# Side-chain swaps in a minibinder against a DUF2383 domain-containing protein

The target, a DUF2383 domain-containing protein or one domain of it: METKTTSVLNELIEINNDRIAGFEKAIADIKDENVDLKEIFQRYAAQSRENSQELSALVGAEGGEVETGTSVSGSLHRAWIDVKSVFGGNTRESILSEAERGEDAIKKAYRDALEDPELSSNAREIIGRQQSGVNAAHDEVKVLRDASK

The starting binder, 92 residues long: SEEEEKERLEKMKELAKEIQERVFAAAEKKAKELGISEKTVKDFMKIVYEMFEEGYDEFDGVTPERVDKITEIFANAMAELLYEERAKLLAQ

Folding the sequences together gives this model.
């Protein structure tokens, strides 16, 4: 069994699960003046659900055990969002800055996965295709964050 | 003024340090109750410390009155993570 490939796939599943949870929380906390962000964030969460589903299928096909949870870092990041709300810090810029921080994390995770020489060619192809969507989302959030200043 | 902003930042850092210390103490107590190592608590707290360091510019509203609530939010999140860690260990 390829423990390195399934390990990499599960790391990406975990960070996609973090991304889903993060955007679902952001959507739940968004107020009227930022309602346009709900549709955008829904799209990103859906993208990560598709990513996680596709990666899970590959782990299963290789006989591995599929990751179903989120990371410690993701859980604490969501608590941090609650802390910021105590300060009244749910401004558009703050919302987008936190989104960009999360997008930086998943962008890095995909880059690191593709740099692993032990990754199987099938996994590399799937991860590479998903990376394009992750990079596009990151760039979109950055543009929105820059415009919110 | 530059002096006013410097003083506000230093006060914010002092309050953040108090929050971090109280969160750590609460997490250590919970970990001891659950049989989880201090190393695990320190690993989780490193993430909290990094979050405060990266987000200090956004803490303009930190006051002594808010310290308890912020501590509670992080302490509860830490407790949930420690319960999940215990569950993982028991499932092995």
């Amino acid at each position: 069994m390829e423990t390195k490939t399934t390990s990499v796939l599960n790391e990406l599943i975990e960070i996609n699960n973090d991304r889903i949870a993060g955007f679902e929380k952001a959507i739940a906390d968004i107020k009227d003046e930022n309602v346009d962000l709900k549709e955008i964030f829904q799209r990103y969460a859906a993208q990560s659900r598709e990513n996680s589903q596709e990666l899970s299928a590959l782990v299963g096909a290789e006989g591995g055990e599929v990751e179903t949870g989120t990371s410690v870092s993701g859980s604490l990041h969501r608590a941090w969002i609650d802390v910021k709300s105590v300060f009244g810090g749910n401004t558009r810029e703050s919302i987008l800055s936190e989104a960009e921080r999360g997008e930086d994390a998943i962008k890095k995770a995909y880059r690191d996965a593709l740099e692993d020489p032990e990754l199987s060619s099938n996994a590399r192809e799937i991860i590479g295709r998903q990376q394009s969507g992750v990079n596009a989302a990151h760039d979109e959030v950055k543009v929105l964050r820059d415009a919110s200043k | 003024s530059e002096e006013e902003e410097k003083e506000r930042l230093e006060k914010m850092k002092e309050l953040a340090k108090e929050i971090q210390e109280r969160v750590f103490a609460a997490a250590e107590k919970k970990a001891k109750e659950l049989g989880i190592s201090e190393k695990t608590v320190k690993d989780f707290m490193k993430i909290v410390y990094e979050m405060f360091e990266e987000g200090y510019d956004e803490f303009d509203g930190v006051t002594p009155e808010r310290v308890d609530k912020i501590t509670e939010i992080f302490a509860n999140a830490m407790a949930e993570l420690l319960y999940e860690e215990r569950a993982k260990l028991l499932a092995q």

The site is a helical surface of the target, with a hydrophobic strip formed by V72, L76, A79, W80, V83 and F87, and with K84, E98 and R101 nearby. The binder covers it with its second and third helices.

Every structure and every effect on binding here is a computer prediction, with nothing measured. Each trial is compared with the baseline, the best design so far, and swaps carry forward only when they improve on it.

## 1. F52Y

Binder F52, in helix 2, rests on target W80. What does adding a hydroxyl through F52Y do? Predicted binding stays about level. The tyrosine has no steady target contact, which suggests that this ring's contact with W80 matters little.

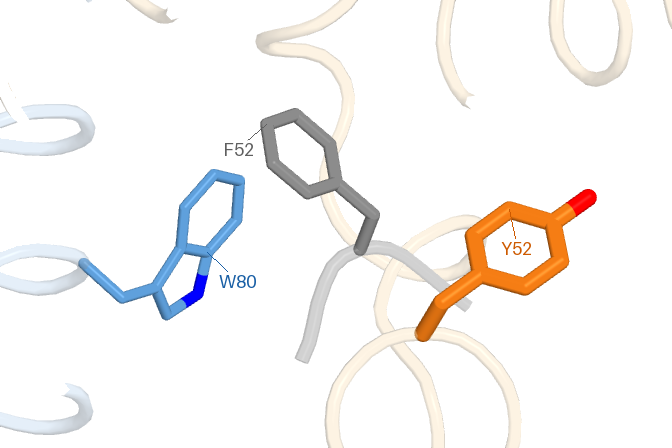
F52Y beside target W80, with the old side chain gray, the new one orange and the target blue. In every panel, a dashed line is a polar contact in that particular model; a bond that most other predictions lack is treated as absent in the text.

## 2. E58Q

Binder E58, in helix 2, forms a salt bridge with target K84 but lies near the target's negative E98. How does the uncharged E58Q fare? There is no clear predicted gain or loss. Glutamine only grazes target W80, K84 and F87, and the lost attraction and lost repulsion may cancel.

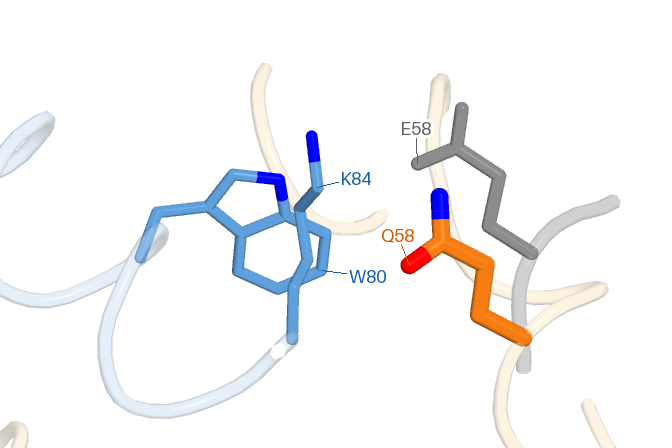
E58Q near target W80 and K84, with the old binder laid onto the new pose.

## 3. G55R/F59L

In helix 2, binder G55 hardly reaches target W80, while binder F59 lies against W80 and V83. What comes of G55R/F59L? A predicted gain, and both swaps enter the baseline.

Arginine lies along target W80 and R101 and forms a salt bridge with E98, while leucine meets target F87. The added packing and charge pairing plausibly outweigh repulsion from R101, though neither swap is tested alone.

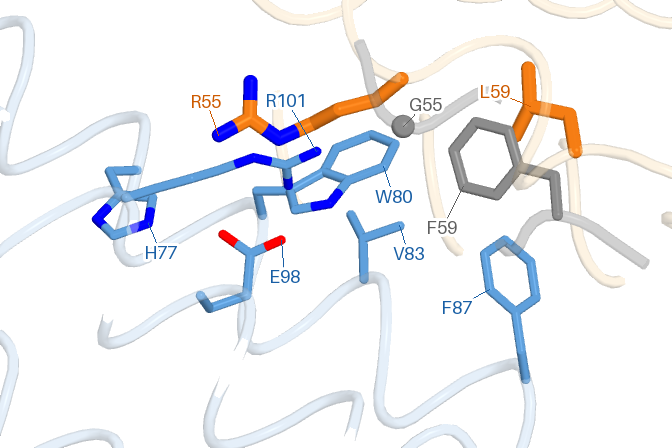
G55R/F59L among target H77, W80, V83, F87, E98 and R101.

## 4. I70L

Binder I70, in helix 3, sits against target V83 and F87. Does moving its branch point with I70L matter? The prediction barely moves. Leucine keeps both partners and adds target V86, but some packing elsewhere disappears. Either aliphatic shape seems to serve.

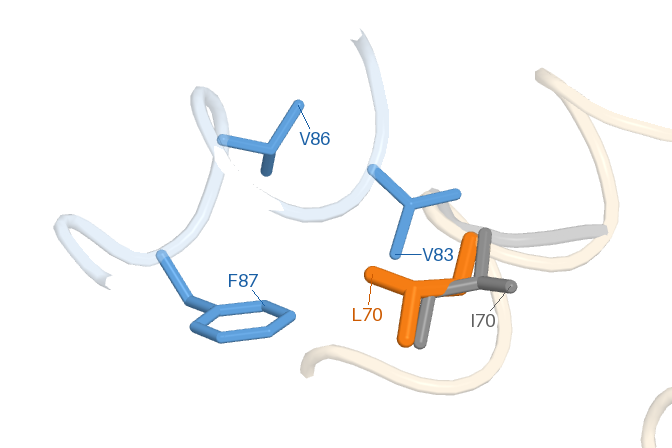
I70L with target V83, V86 and F87.

## 5. R55Y/L81I

Binder R55 touches target W80, E98 and R101, and binder L81, in helix 3, covers target V72, S75 and L76. Where does R55Y/L81I land? About even with the baseline in predicted binding.

Isoleucine keeps the same partners. Tyrosine gives up the salt bridge but contacts target W80 and hydrogen-bonds to H77 and R101, which may compensate.

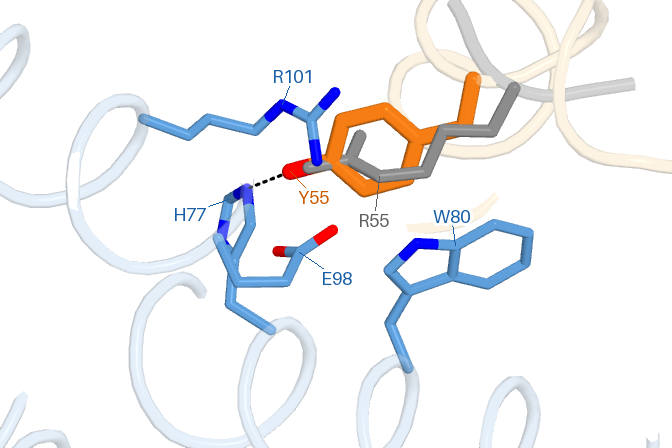
R55Y with target H77, W80, E98 and R101.

## 6. R55L/I70L

Binder R55 pairs with target E98, and binder I70 meets target V83 and F87. What if R55L/I70L puts leucine at both? The predicted loss is large, and the binder can no longer be placed reliably. Since I70L alone is tolerated, suspicion falls on R55L, whose side chain can form neither salt bridges nor hydrogen bonds.

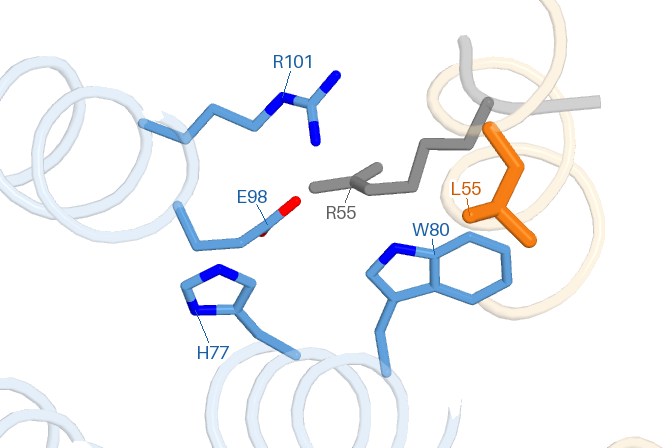
R55L laid onto the earlier design's pose, with target H77, W80, E98 and R101.

## 7. R55W/I70Y

Take the same binder residues, R55 by target E98 and I70 on target V83 and F87. How do the aromatic rings of R55W/I70Y compare? They bring a predicted loss.

Tryptophan touches target H77, W80 and R101 without a salt bridge. Tyrosine keeps isoleucine's partners, but binder V62 and R66 lose contact with target F87 and V86, respectively. Missing polar bonds, added bulk or both could be responsible.

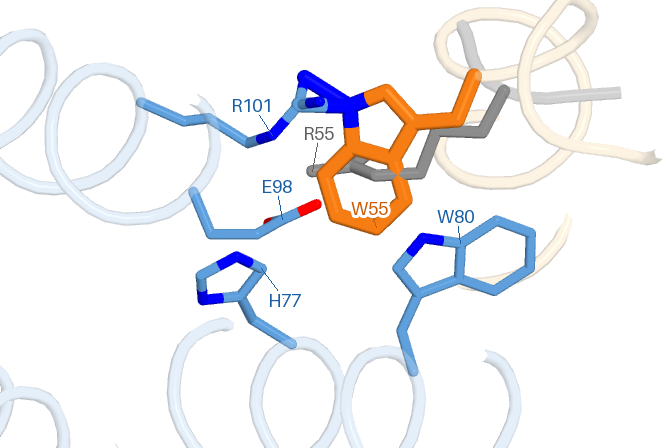
R55W with target H77, W80, E98 and R101.

## 8. R55Y/R66V

Binder R66, in helix 3, lies across target V86 and F87, while binder R55 pairs with target E98. What happens when R55Y/R66V replaces both arginines? The result is a predicted loss.

Tyrosine hydrogen-bonds to target E98 and R101, valine reaches only V86, and binder E58 loses its salt bridge to R101. Tyrosine is tolerated in trial 5, so the short valine, or the combination, may be the cause.

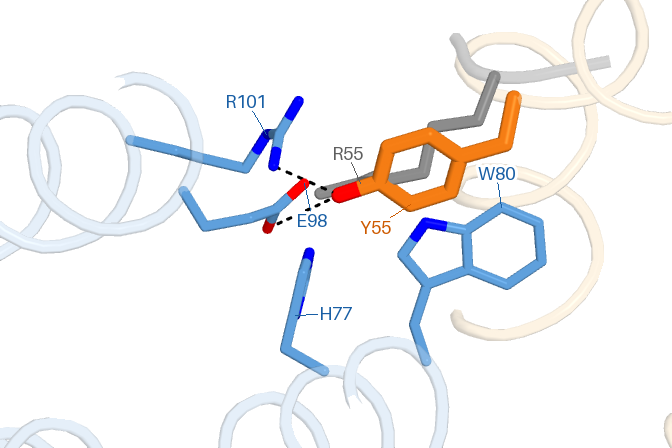
R55Y beside target H77, W80, E98 and R101.

## 9. I70Q

Binder I70 faces target V83 and F87. What does I70Q, similar in size but polar, do there? It causes a large predicted loss, leaving no dependable model of the complex. With leucine tolerated here, the likely problem is burying an amide against side chains that offer no hydrogen bonds.

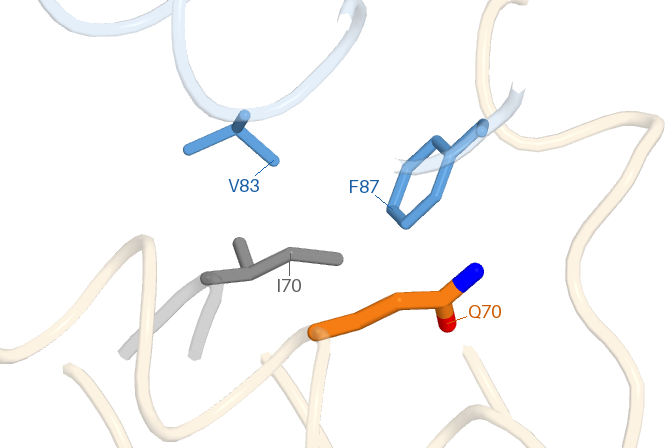
I70Q with target V83 and F87.

## 10. L59P/F74R

Binder L59 touches target F87, and binder F74, in helix 3, sits among target L76, A79, W80 and V83. What follows from L59P/F74R? A large predicted loss, with the binder's placement uncertain. Proline may disrupt helix 2, and arginine would bring charge into the hydrophobic center. Either could suffice.

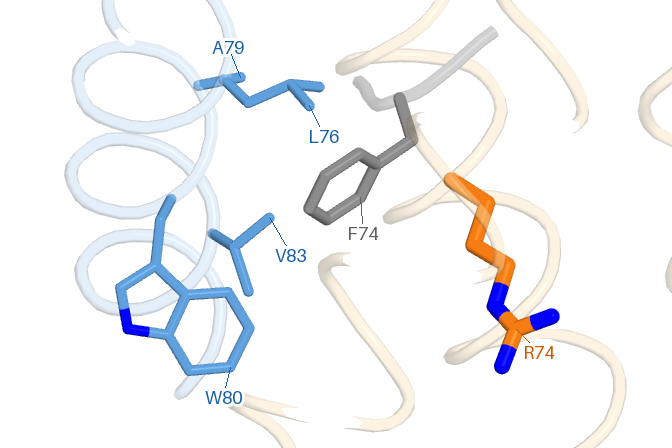
F74R with target L76, A79, W80 and V83.

## 11. R55N/L81I

Binder R55 spans target W80, E98 and R101, and binder L81 covers target V72, S75 and L76. How does R55N/L81I do? It shows a predicted loss.

Asparagine retains only W80, and isoleucine loses L76. This design differs from that of trial 5 only at position 55, suggesting that asparagine is too short for the polar partners tyrosine reaches.

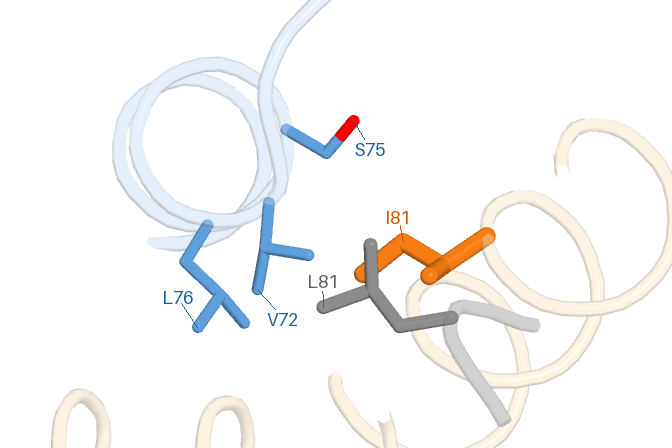
L81I with target V72, S75 and L76.

## 12. F44L/R66E

At opposite ends of the site, binder F44 in helix 2 touches target V72, and binder R66 touches target V86 and F87. What is the effect of F44L/R66E? Predicted binding is essentially unchanged. Both new residues keep those partners, so the ring at 44 and the positive charge at 66 appear dispensable.

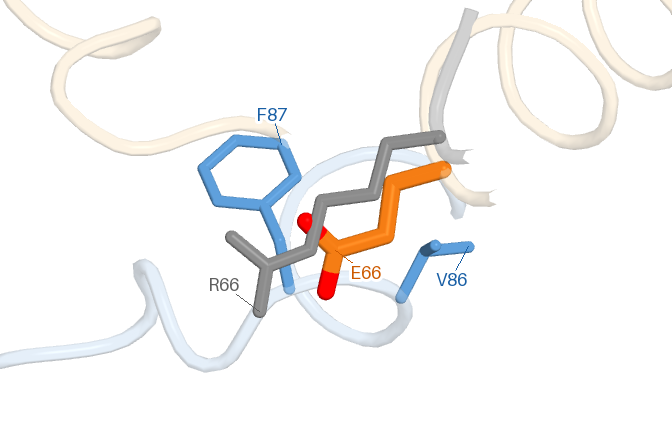
R66E with target V86 and F87.

## 13. F52M/F74L

Binder F52 and F74 both contact target W80, with F74 also on target L76, A79 and V83. What if F52M/F74L removes both rings? The pair yields a predicted gain and joins the baseline.

Methionine keeps W80, and leucine keeps W80 and V83. Binder E58 now hydrogen-bonds to W80, and binder M78 regains L76. Slimmer side chains may let the helices settle around the target's tryptophan, but the credit cannot be divided.

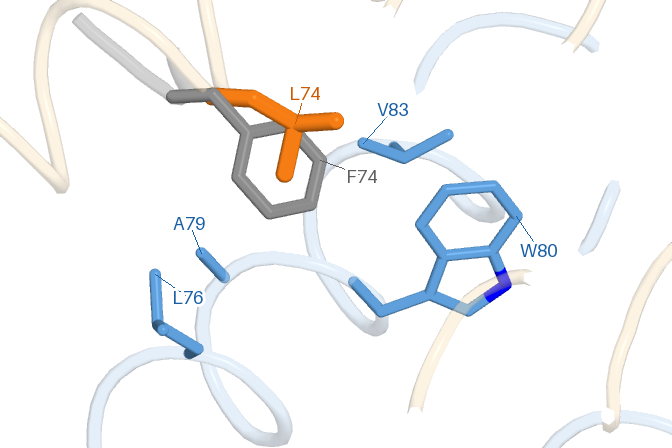
F74L with target L76, A79, W80 and V83.

## 14. E58R/R66K

Binder E58 now bonds to target W80 and forms salt bridges with K84 and R101, while binder R66 touches target F87. Which way does E58R/R66K move things? Toward a large predicted loss.

The new arginine contacts W80 and F87 without those polar bonds, lysine shifts to target V86, and binder L74 leaves W80. Reversing a charge beside two positive target residues is the likelier cause, though it is not isolated.

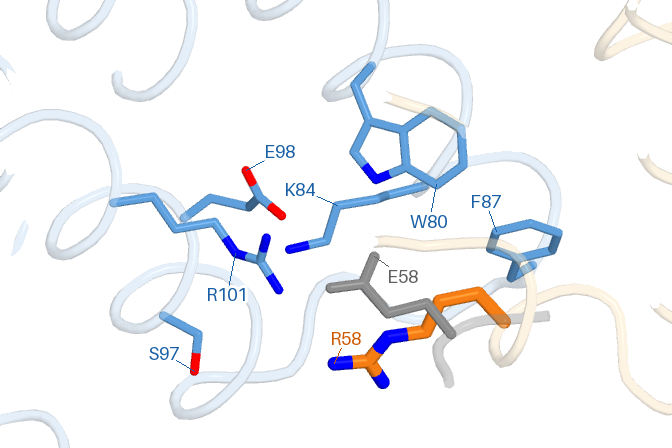
E58R with target W80, K84, F87, S97, E98 and R101.

## 15. M51R/L74M

Binder M51, in helix 2, nestles among target L76, H77 and W80, and binder L74 meets target W80 and V83. How does M51R/L74M turn out? The loss in predicted binding is large, and no trustworthy arrangement emerges. Burying a charge at 51 is a plausible reason, although L74M may contribute.

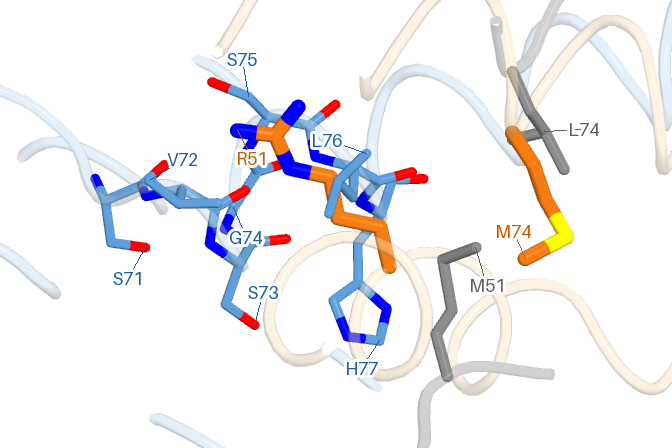
M51R/L74M laid onto the earlier design's pose, with target residues S71 through H77.

## 16. E54Q/R66W

Binder E54, in helix 2, has a backbone hydrogen bond with target R101, and binder R66 rests on target F87. Does E54Q/R66W make a difference? Hardly any is predicted. Glutamine only brushes R101, while tryptophan covers target V86 and F87, so extra packing may offset the lost bond.

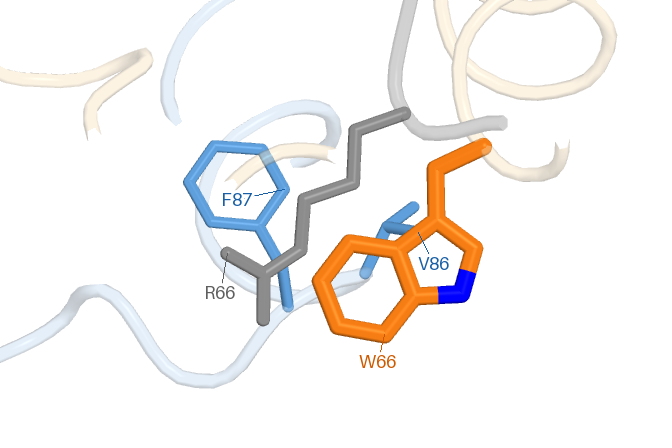
R66W with target V86 and F87.

## 17. R55K/A77G

Binder R55 now hydrogen-bonds to target H77 as well as pairing with E98. Binder A77, in helix 3, lightly touches target L76 and A79. What should we expect from R55K/A77G? The answer is a large predicted loss.

Lysine stays on target W80 and near the positive R101 but makes neither polar bond, and glycine has no steady contact. Charge alone may not replace arginine's reach and hydrogen bonding, and glycine may also loosen the helix.

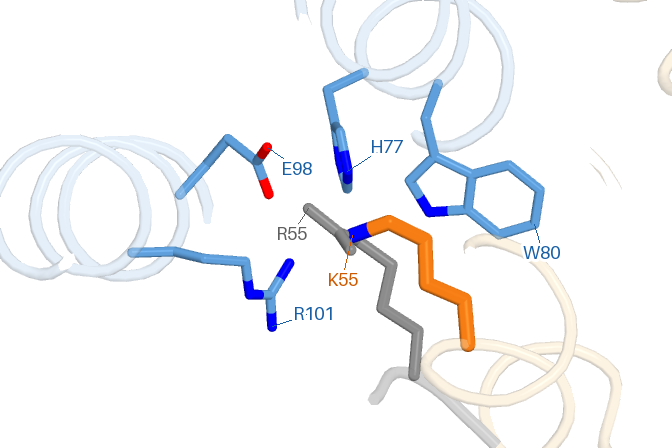
R55K with target H77, W80, E98 and R101.

## 18. Y56L

Binder Y56, in helix 2, makes no lasting contact with the target. What does Y56L do? It gives a predicted gain and is kept.

Leucine has no steady target contact either, though binder L59 now reaches target W80 and binder R55 lies nearer target K84. The contacts do not clearly explain the gain, which might reflect repacking within the binder.

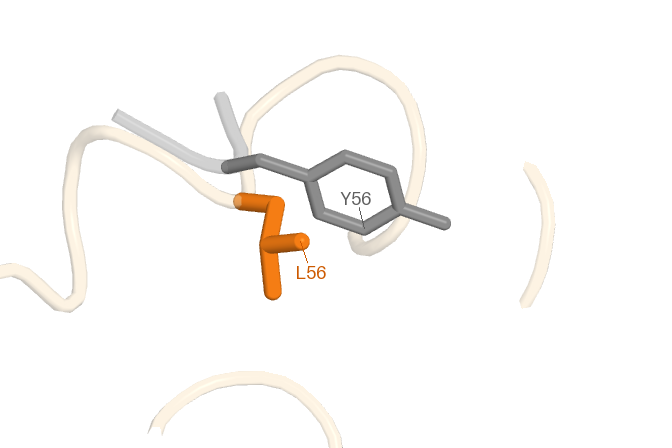
Y56L, with no target residue close enough to be drawn.

## What this target wants

The best design carries F52M/G55R/Y56L/F59L/F74L and shows a large predicted gain over the start.

Its sequence: SEEEEKERLEKMKELAKEIQERVFAAAEKKAKELGISEKTVKDFMKIVYEMMEERLDELDGVTPERVDKITEILANAMAELLYEERAKLLAQ

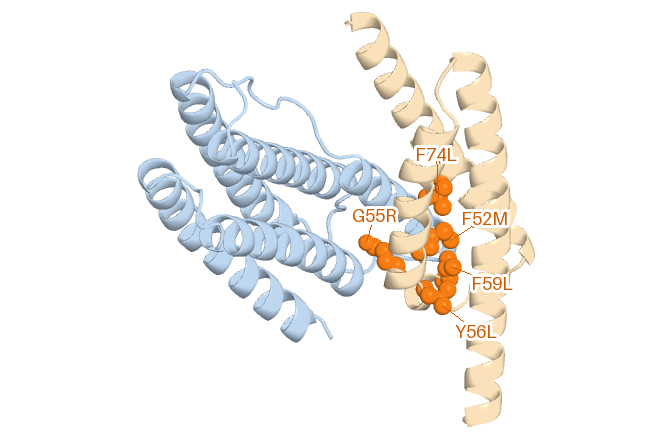
The final complex, with the target pale blue, the binder pale orange and side chains that differ from the start as orange spheres.

The predictions favor continuous hydrophobic cover for the target's strip. Binder F44, I47, V48, M78 and L81 cover the end bearing target V72 and L76. Binder M51, M52, L59 and L74 surround target W80, while binder I70 and I73 lie on target V83. At binder positions 52, 59 and 74, the best design uses methionine or leucine in place of phenylalanine, although each arrives in a paired swap. Leucine is also favored over tyrosine at 56, outside the contact surface.

Beside the strip, the predictions favor arginine at binder position 55, reaching target H77 and E98, with tyrosine a possible substitute. Glutamate at 58 bonds to target W80 and R101, though glutamine is tolerated in the starting design. Peripheral positions 44, 54 and 66 allow some variety.

The clearest thing to avoid is a polar side chain such as glutamine at 70. Paired swaps also argue against leucine, asparagine, lysine or tryptophan at 55, arginine at 51, 58 or 74, and introducing proline or glycine into the contacting helices.